# Designing a minibinder against YqkB

Our target was YqkB, an uncharacterized protein from Bacillus subtilis.

Target sequence: MNIHVTDAAKQALQQAFDANPGKKAQLRYDAEGCGCAVSGVPTIWLAEELTGQCEQLETNGIPLYIQSSQKVFFDDQMTIDYNEKAKTLALKSPAEMLSPRMSILVK

Starting binder sequence: GRVEIFIEARSADEALRALERALDAADLEAPEFLFEVRLRQGGRRRGFTSLFRRPPGTSPEAFAEYMRERVRRVIRALAQ

Backbone model:
Amino acid sequence: MNIHVTDAAKQALQQAFDANPGKKAQLRYDAEGCGCAVSGVPTIWLAEELTGQCEQLETNGIPLYIQSSQKVFFDDQMTIDYNEKAKTLALKSPAEMLSPRMSILVK
Amino acid sequence: GRVEIFIEARSADEALRALERALDAADLEAPEFLFEVRLRQGGRRRGFTSLFRRPPGTSPEAFAEYMRERVRRVIRALAQ
């Protein structure tokens, strides 16, 4: 599983890392969603401790983790982009928009 | 040009059957497919939403098989 992080997305993630020293970023799939009309969404968690059996994803310079059991919800090749209109991250693959608005949640 | 497929089910088997019926009935020449899957099982509500767009050079048949396999894997994972 490989993730390309665009320059704009790197800047947004780096700002989050700088504001939260000592925390690690984990790509998560929230199967129950946030209580909105859309169920099951990808999210970035920033937390002191990783949740479950995690592995580090192959990226272009951003340290990012995933629980091995959650990999099934994602594609093998993905891009984290920055949605300028929404001021949030977006997650996509060659065949999918997995999330047009991917939040960073500080835990 | 968007096909919208909504699946609401109480088990993985029900969802998988609904997926097959929906793909059998869909216009597979459509360039985009919006899937929304909701699984209510054992008091839990879990879901999946994704917008699929056929990549250049991919036939409608190959794309349908890609979507089928991906959504089947997700449905099974949601049920666990």

Every structure and outcome here was computed, and none was measured.

## 1. R46M/A77E

We begin with binder R46, on strand 3, which rested against target A31, and binder A77, on helix 2, which met target V72 and F73. The R46M/A77E mutant was predicted to perform worse than the starting design.

Both new residues kept those partners, and M46 also reached target E32. Losing a positive charge near E32, or placing a carboxylate against a hydrophobic patch, could have been costly.

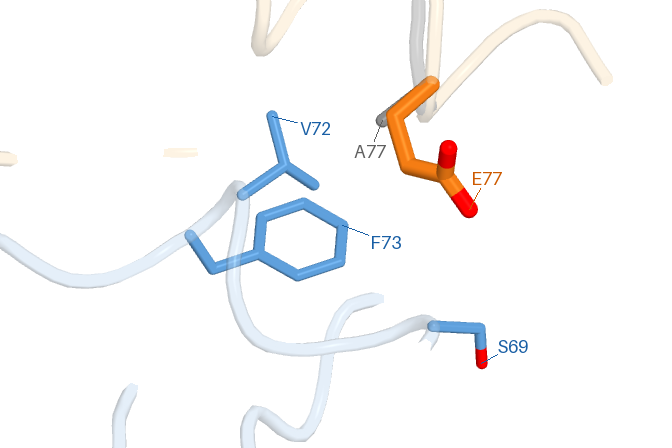
A77E, with the old side chain in gray, the new in orange, and target S69, V72 and F73 in blue. Only one of the repeated predictions is pictured each time, with dashes for its possible hydrogen bonds; the text goes by what most predictions agree on, which may be fewer bonds.

## 2. Q41P/S50F

Binder Q41, on strand 2, had no lasting target contact, while S50, on strand 3, hydrogen-bonded to target E96. In predicted standing, Q41P/S50F roughly matched the starting design.

Phenylalanine, lacking a hydroxyl, only grazed E96. Binder G47 traded its backbone bonds with target Y29 and A31 for pairing with V38, and binder F48 met target F73. These gains may have offset the losses.

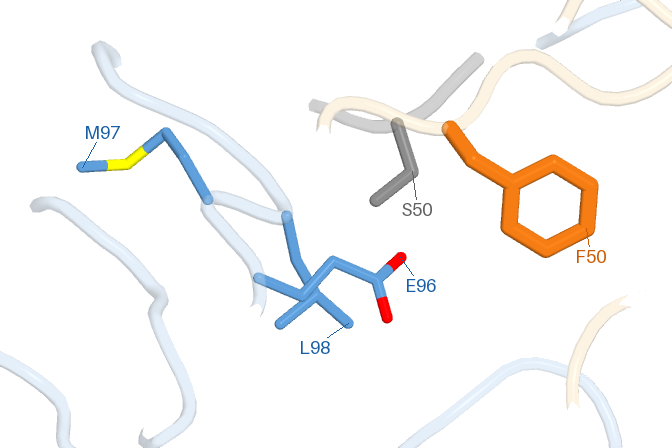
S50F beside target E96, M97 and L98.

## 3. F63M/L78M

On binder helix 2, F63 brushed target A95 and L78 leaned on target F73. The predicted binding outlook for F63M/L78M was neutral.

M63 settled against A95 and M78 stayed with F73, while contacts elsewhere came and went. Flexible, nonpolar methionine seemed an adequate stand-in at these hydrophobic contacts.

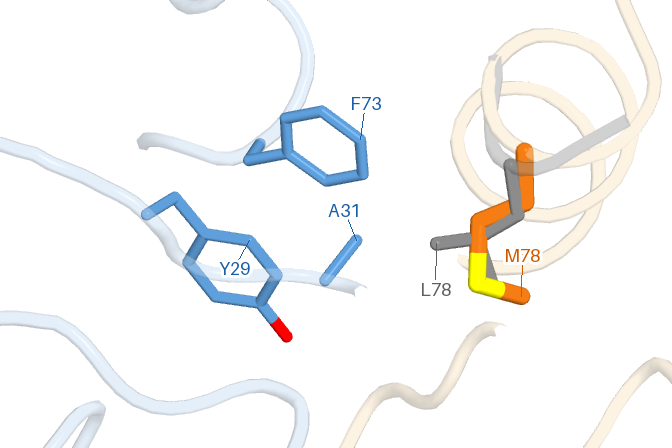
L78M with target Y29, A31 and F73.

## 4. T49M/L51H

Along binder strand 3, T49 skimmed target Y29, S39, G40 and L98, and L51 paired its backbone with that of target M97. T49M/L51H left the modelled grip about as it was.

M49 remained peripheral, H51 kept the pairing, and binder R38 picked up target V38 and S39. A bond between backbones needs no particular side chain, which probably explains the tolerance at position 51.

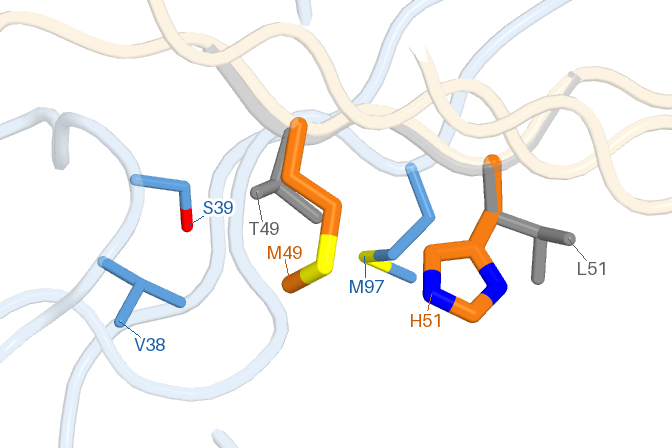
T49M/L51H with target V38, S39 and M97.

## 5. S50Y/F52N

Now consider two strand 3 residues that shared target E96: S50 hydrogen-bonded to it and F52 lay against it. The S50Y/F52N mutant was predicted to perform far worse than the starting design.

The binder could not be placed reliably, so we have no new contacts to read. An aromatic ring at position 50 had been tolerated in mutant 2, which cast suspicion on F52N without isolating it.

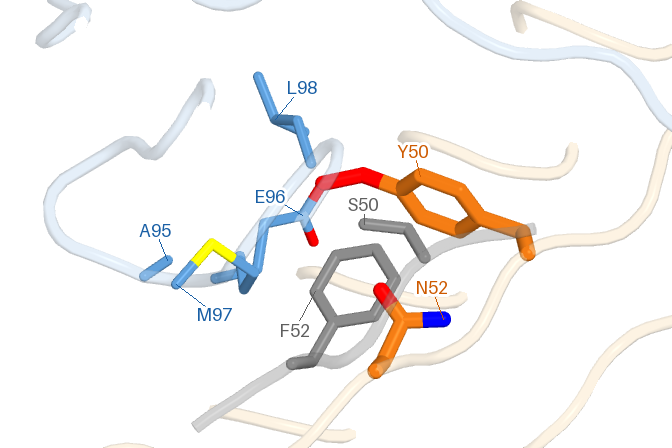
S50Y/F52N with target A95, E96, M97 and L98.

## 6. G47R/V74I

Binder G47, on strand 3, hydrogen-bonded through its backbone to target Y29 and A31, and V74, on helix 2, touched target F73. G47R/V74I stood about level with the starting design in the predictions.

R47 preserved those bonds, added another to the backbone of target S39, and lay along S39 and G40. I74 kept the hydrophobic contact with F73. Notice that the extra contacts brought no clear gain.

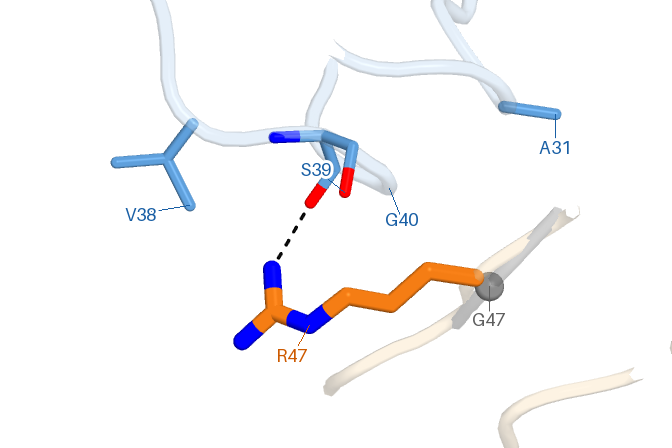
G47R with target A31, V38, S39 and G40.

## 7. S50T

Here a single replacement changed the binder's strand 3 serine, whose hydroxyl bonded to target E96. The predicted binding outlook for S50T was positive, and it became the best design so far.

Threonine kept the hydrogen bond, and binder F63 closed against target A95. Threonine is beta-branched and favors strands, so it may have steadied this one while still offering a hydroxyl to the carboxylate.

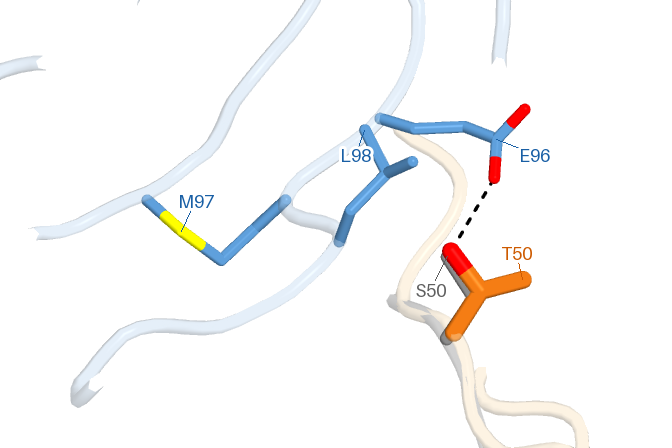
S50T beside target E96, M97 and L98.

## 8. G47L/F52L

With T50 carried forward, we return to binder G47, whose backbone bonded to target Y29 and A31, and binder F52, which lay against target E96. G47L/F52L loosened the predicted grip relative to the best design so far.

L47 kept its bonds and touched target G33 and S39, and L52 still met E96. However, binder Y66 lost its bond to E96, and binder F63 and A77 slipped off target A95 and F73, respectively. Either replacement might have disturbed the seating of helix 2.

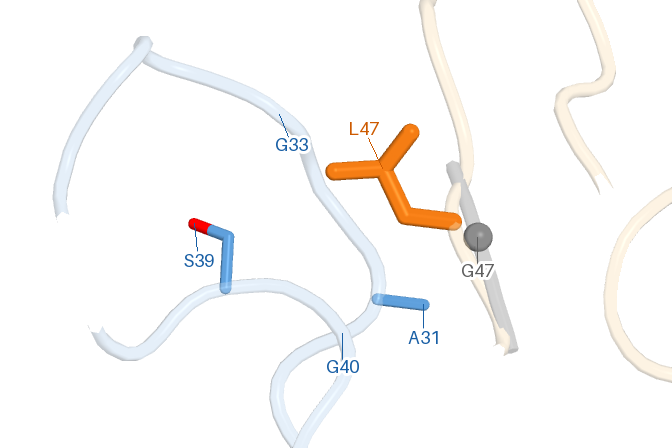
G47L with target A31, G33, S39 and G40.

## 9. G47H

This time the same glycine, backbone partner of target Y29 and A31, was replaced alone. The G47H mutant was predicted to perform worse than the best design so far.

The backbone bonds survived, and binder R44 and R45 reached target C34 and G33, but binder F63 left target A95. Histidine may have fitted awkwardly, though size alone seems an unlikely reason, since arginine had been tolerated alongside V74I.

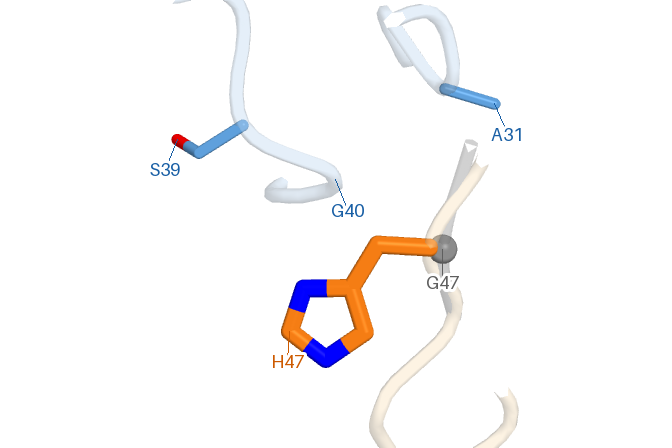
G47H with target A31, S39 and G40.

## 10. Q41E/R53E

Binder Q41 had no regular partner on the target, whereas R53, on strand 3, paired its backbone with target A95. The computed standing of Q41E/R53E was about equal to that of the best design so far.

E53 held the pairing, and binder E36, R38 and R45 gained hydrogen bonds to the target. Tolerance of a reversed charge suggested that arginine's side chain had contributed little at position 53.

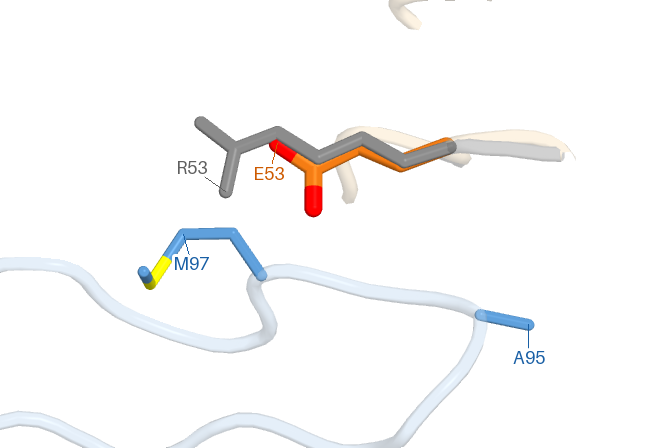
R53E beside target A95 and M97.

## 11. Y66R

From binder helix 2, Y66 hydrogen-bonded to target D75 and E96 and rested on A95. For Y66R, the predicted binding outlook was negative relative to the best design so far.

Arginine formed a salt bridge with D75 but gave up E96 and A95, while binder R73 met target V72. A charge pair apparently could not replace a ring and hydroxyl serving nonpolar and polar partners together.

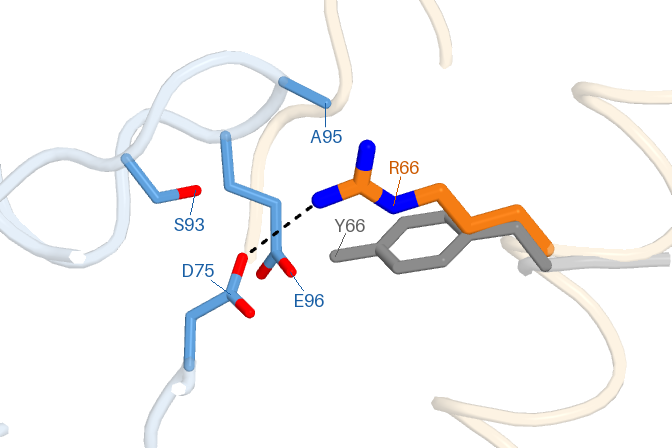
Y66R with target D75, S93, A95 and E96.

## 12. E36S

Binder E36 sat on strand 2 without persistently touching the target. After E36S, the expected grip was much the same as in the best design so far.

Serine found no stable partner either. Binder R38 and R45 gained contacts with target V38 and G35, while binder G47 and L51 each shed an interaction. Position 36 seemed to matter little.

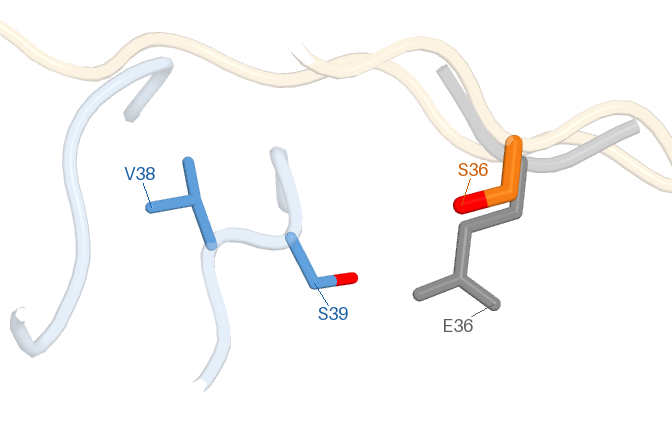
E36S with target V38 and S39.

## 13. F48S/Y66H

Next came two binder aromatics: F48, on strand 3, lay against target Y29, and Y66 engaged target D75, A95 and E96. The F48S/Y66H mutant was predicted to perform far worse than the best design so far.

S48 hydrogen-bonded to Y29, but H66 scarcely reached tyrosine's partners, and binder T50 lost its bond to E96. Shortening residue 66 plausibly unravelled this network, although losing the F48 ring may also have hurt.

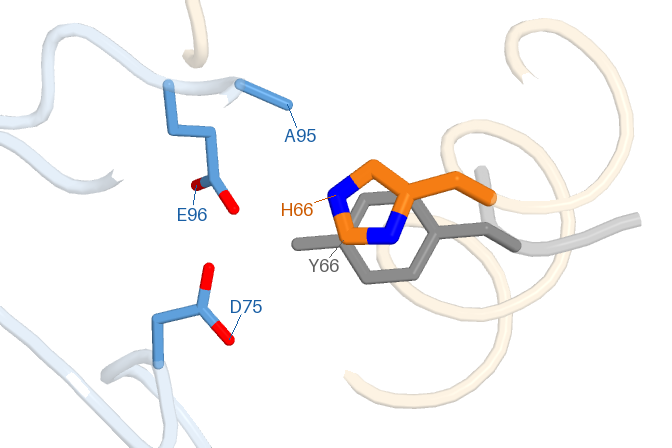
Y66H with target D75, A95 and E96.

## 14. R46W

In the best design so far, binder R46 lay along target loop residues A31 and E32. R46W stood far below that design in the predictions.

No trustworthy arrangement of the complex emerged, so contacts cannot explain the drop. A flexible, positive side chain may suit this acidic neighborhood, which would also fit the setback with R46M/A77E.

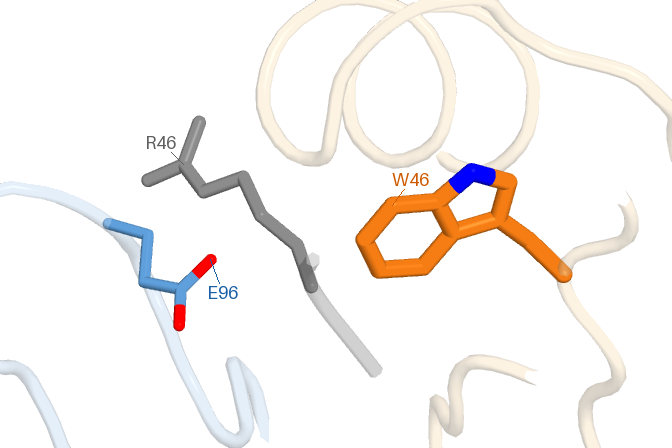
R46W, with the old binder laid onto the new pose and target E96 drawn.

## 15. T50S/R53M

Binder T50 hydrogen-bonded to target E96, and R53 held target A95 through its backbone. The predicted binding outlook for T50S/R53M was slightly positive, making it the best design so far.

Both bonds remained, and M53 now lay across target E96 and M97, although binder F63 lost A95. Because serine was restored, this design differed from the start only by R53M. We can therefore credit methionine with the gain over the start, probably through its added nonpolar contact.

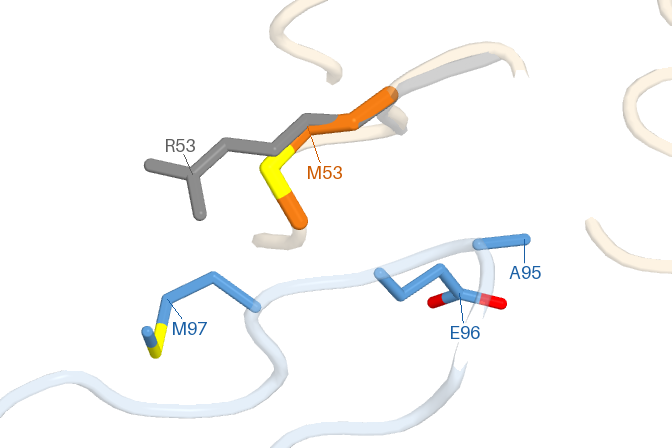
R53M with target A95, E96 and M97.

## 16. V37L/S50T

With M53 in place, binder V37, on strand 2, made no sustained target contact, and S50 bonded to target E96. V37L/S50T slightly tightened the predicted grip and was carried forward as the best design so far.

L37 just grazed target S39. T50 both bonded to and nestled against E96, and binder F63 returned to target A95. The echo of mutant 7 pointed toward threonine, but leucine's share could not be separated.

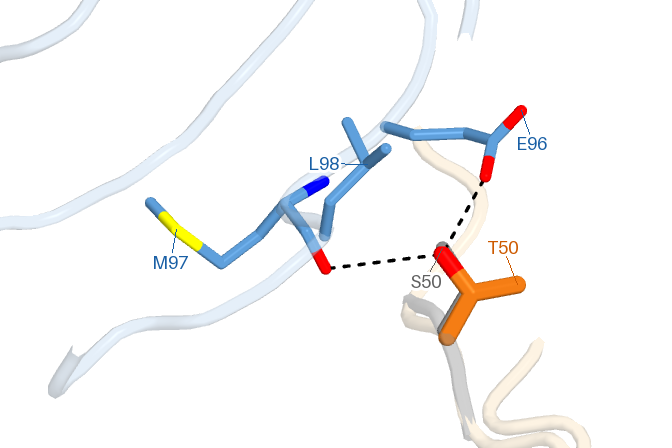
S50T with target E96, M97 and L98.

## 17. R44Y/F52N

On binder strand 3, R44 formed a salt bridge with target E32, and F52 pressed against target E96. The R44Y/F52N mutant was predicted to perform far worse than the best design so far.

Y44 hardly reached E32. N52 still touched E96, but binder L51, F63 and A77 lost their packing with target M97, A95 and V72. Both mutants containing F52N had fared very poorly, suggesting that the ring supported the interface, though the missing salt bridge may have counted too.

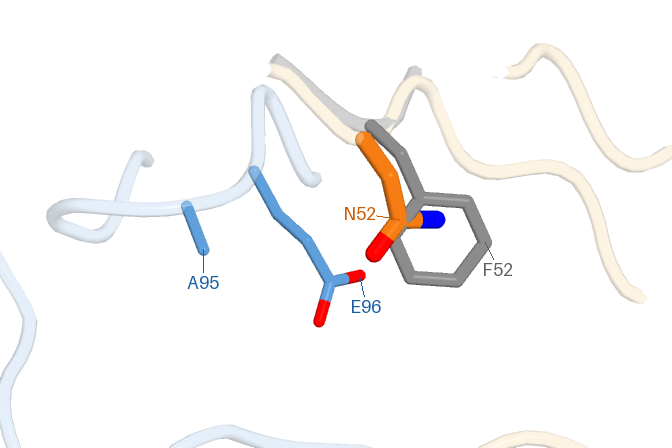
F52N beside target A95 and E96.

## 18. L51K/M53L

Binder L51 paired with and leaned on target M97, while M53 paired with target A95 and covered E96 and M97. In computed standing, L51K/M53L roughly matched the best design so far and was not carried forward.

K51 kept leucine's contacts, presumably helped by its long hydrocarbon stem. L53 retained only the backbone bond. New contacts from binder E36, R38 and R45 around target V38 and S39 may have compensated.

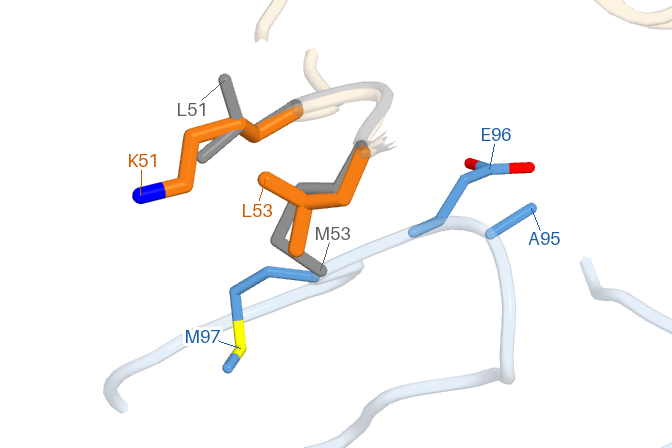
L51K/M53L with target A95, E96 and M97.

## The final design and what the predictions favor

The overall best was mutant 16, carrying V37L/S50T/R53M relative to the start. It was predicted to be far better than the starting design, and its interface was modelled with confidence.

Final binder sequence: GRVEIFIEARSADEALRALERALDAADLEAPEFLFELRLRQGGRRRGFTTLFMRPPGTSPEAFAEYMRERVRRVIRALAQ

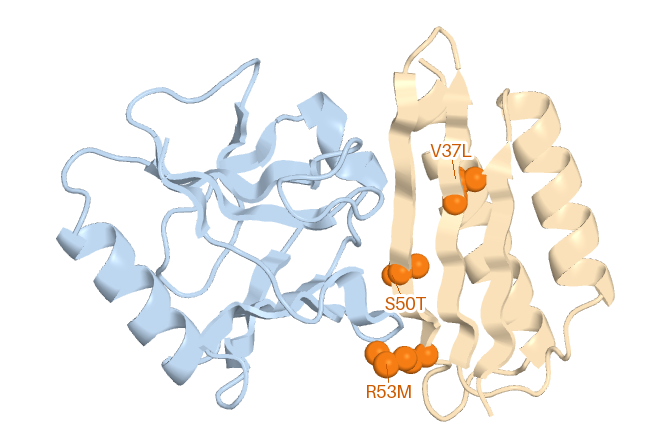
The whole final complex, with the target in pale blue, the binder in pale orange and the side chains that differ from the start as orange spheres.

So what does YqkB want? The predictions favored a binder strand whose backbone bonded to target Y29 and A31 at position 47, M97 at position 51 and A95 at position 53. Around target E96, they favored threonine at binder position 50, phenylalanine at 52, methionine at 53 and tyrosine at 66, accompanied by a salt bridge from R70, which was never varied. Nonpolar binder residues at 74, 77 and 78 covered the patch formed by target V72 and F73, binder F48 met target Y29, and arginines at 44 and 46 lay by target E32 and A31.

Binder positions 36, 41, 49 and 51 tolerated the replacements tried. The predictions argued directly against R46W, G47H and Y66R. From paired replacements only, they also discouraged removing the rings at 48 and 52, shortening residue 66, or putting a negative charge at 77. Above all, they favored small refinements that preserved the backbone pairing and the network around target E96.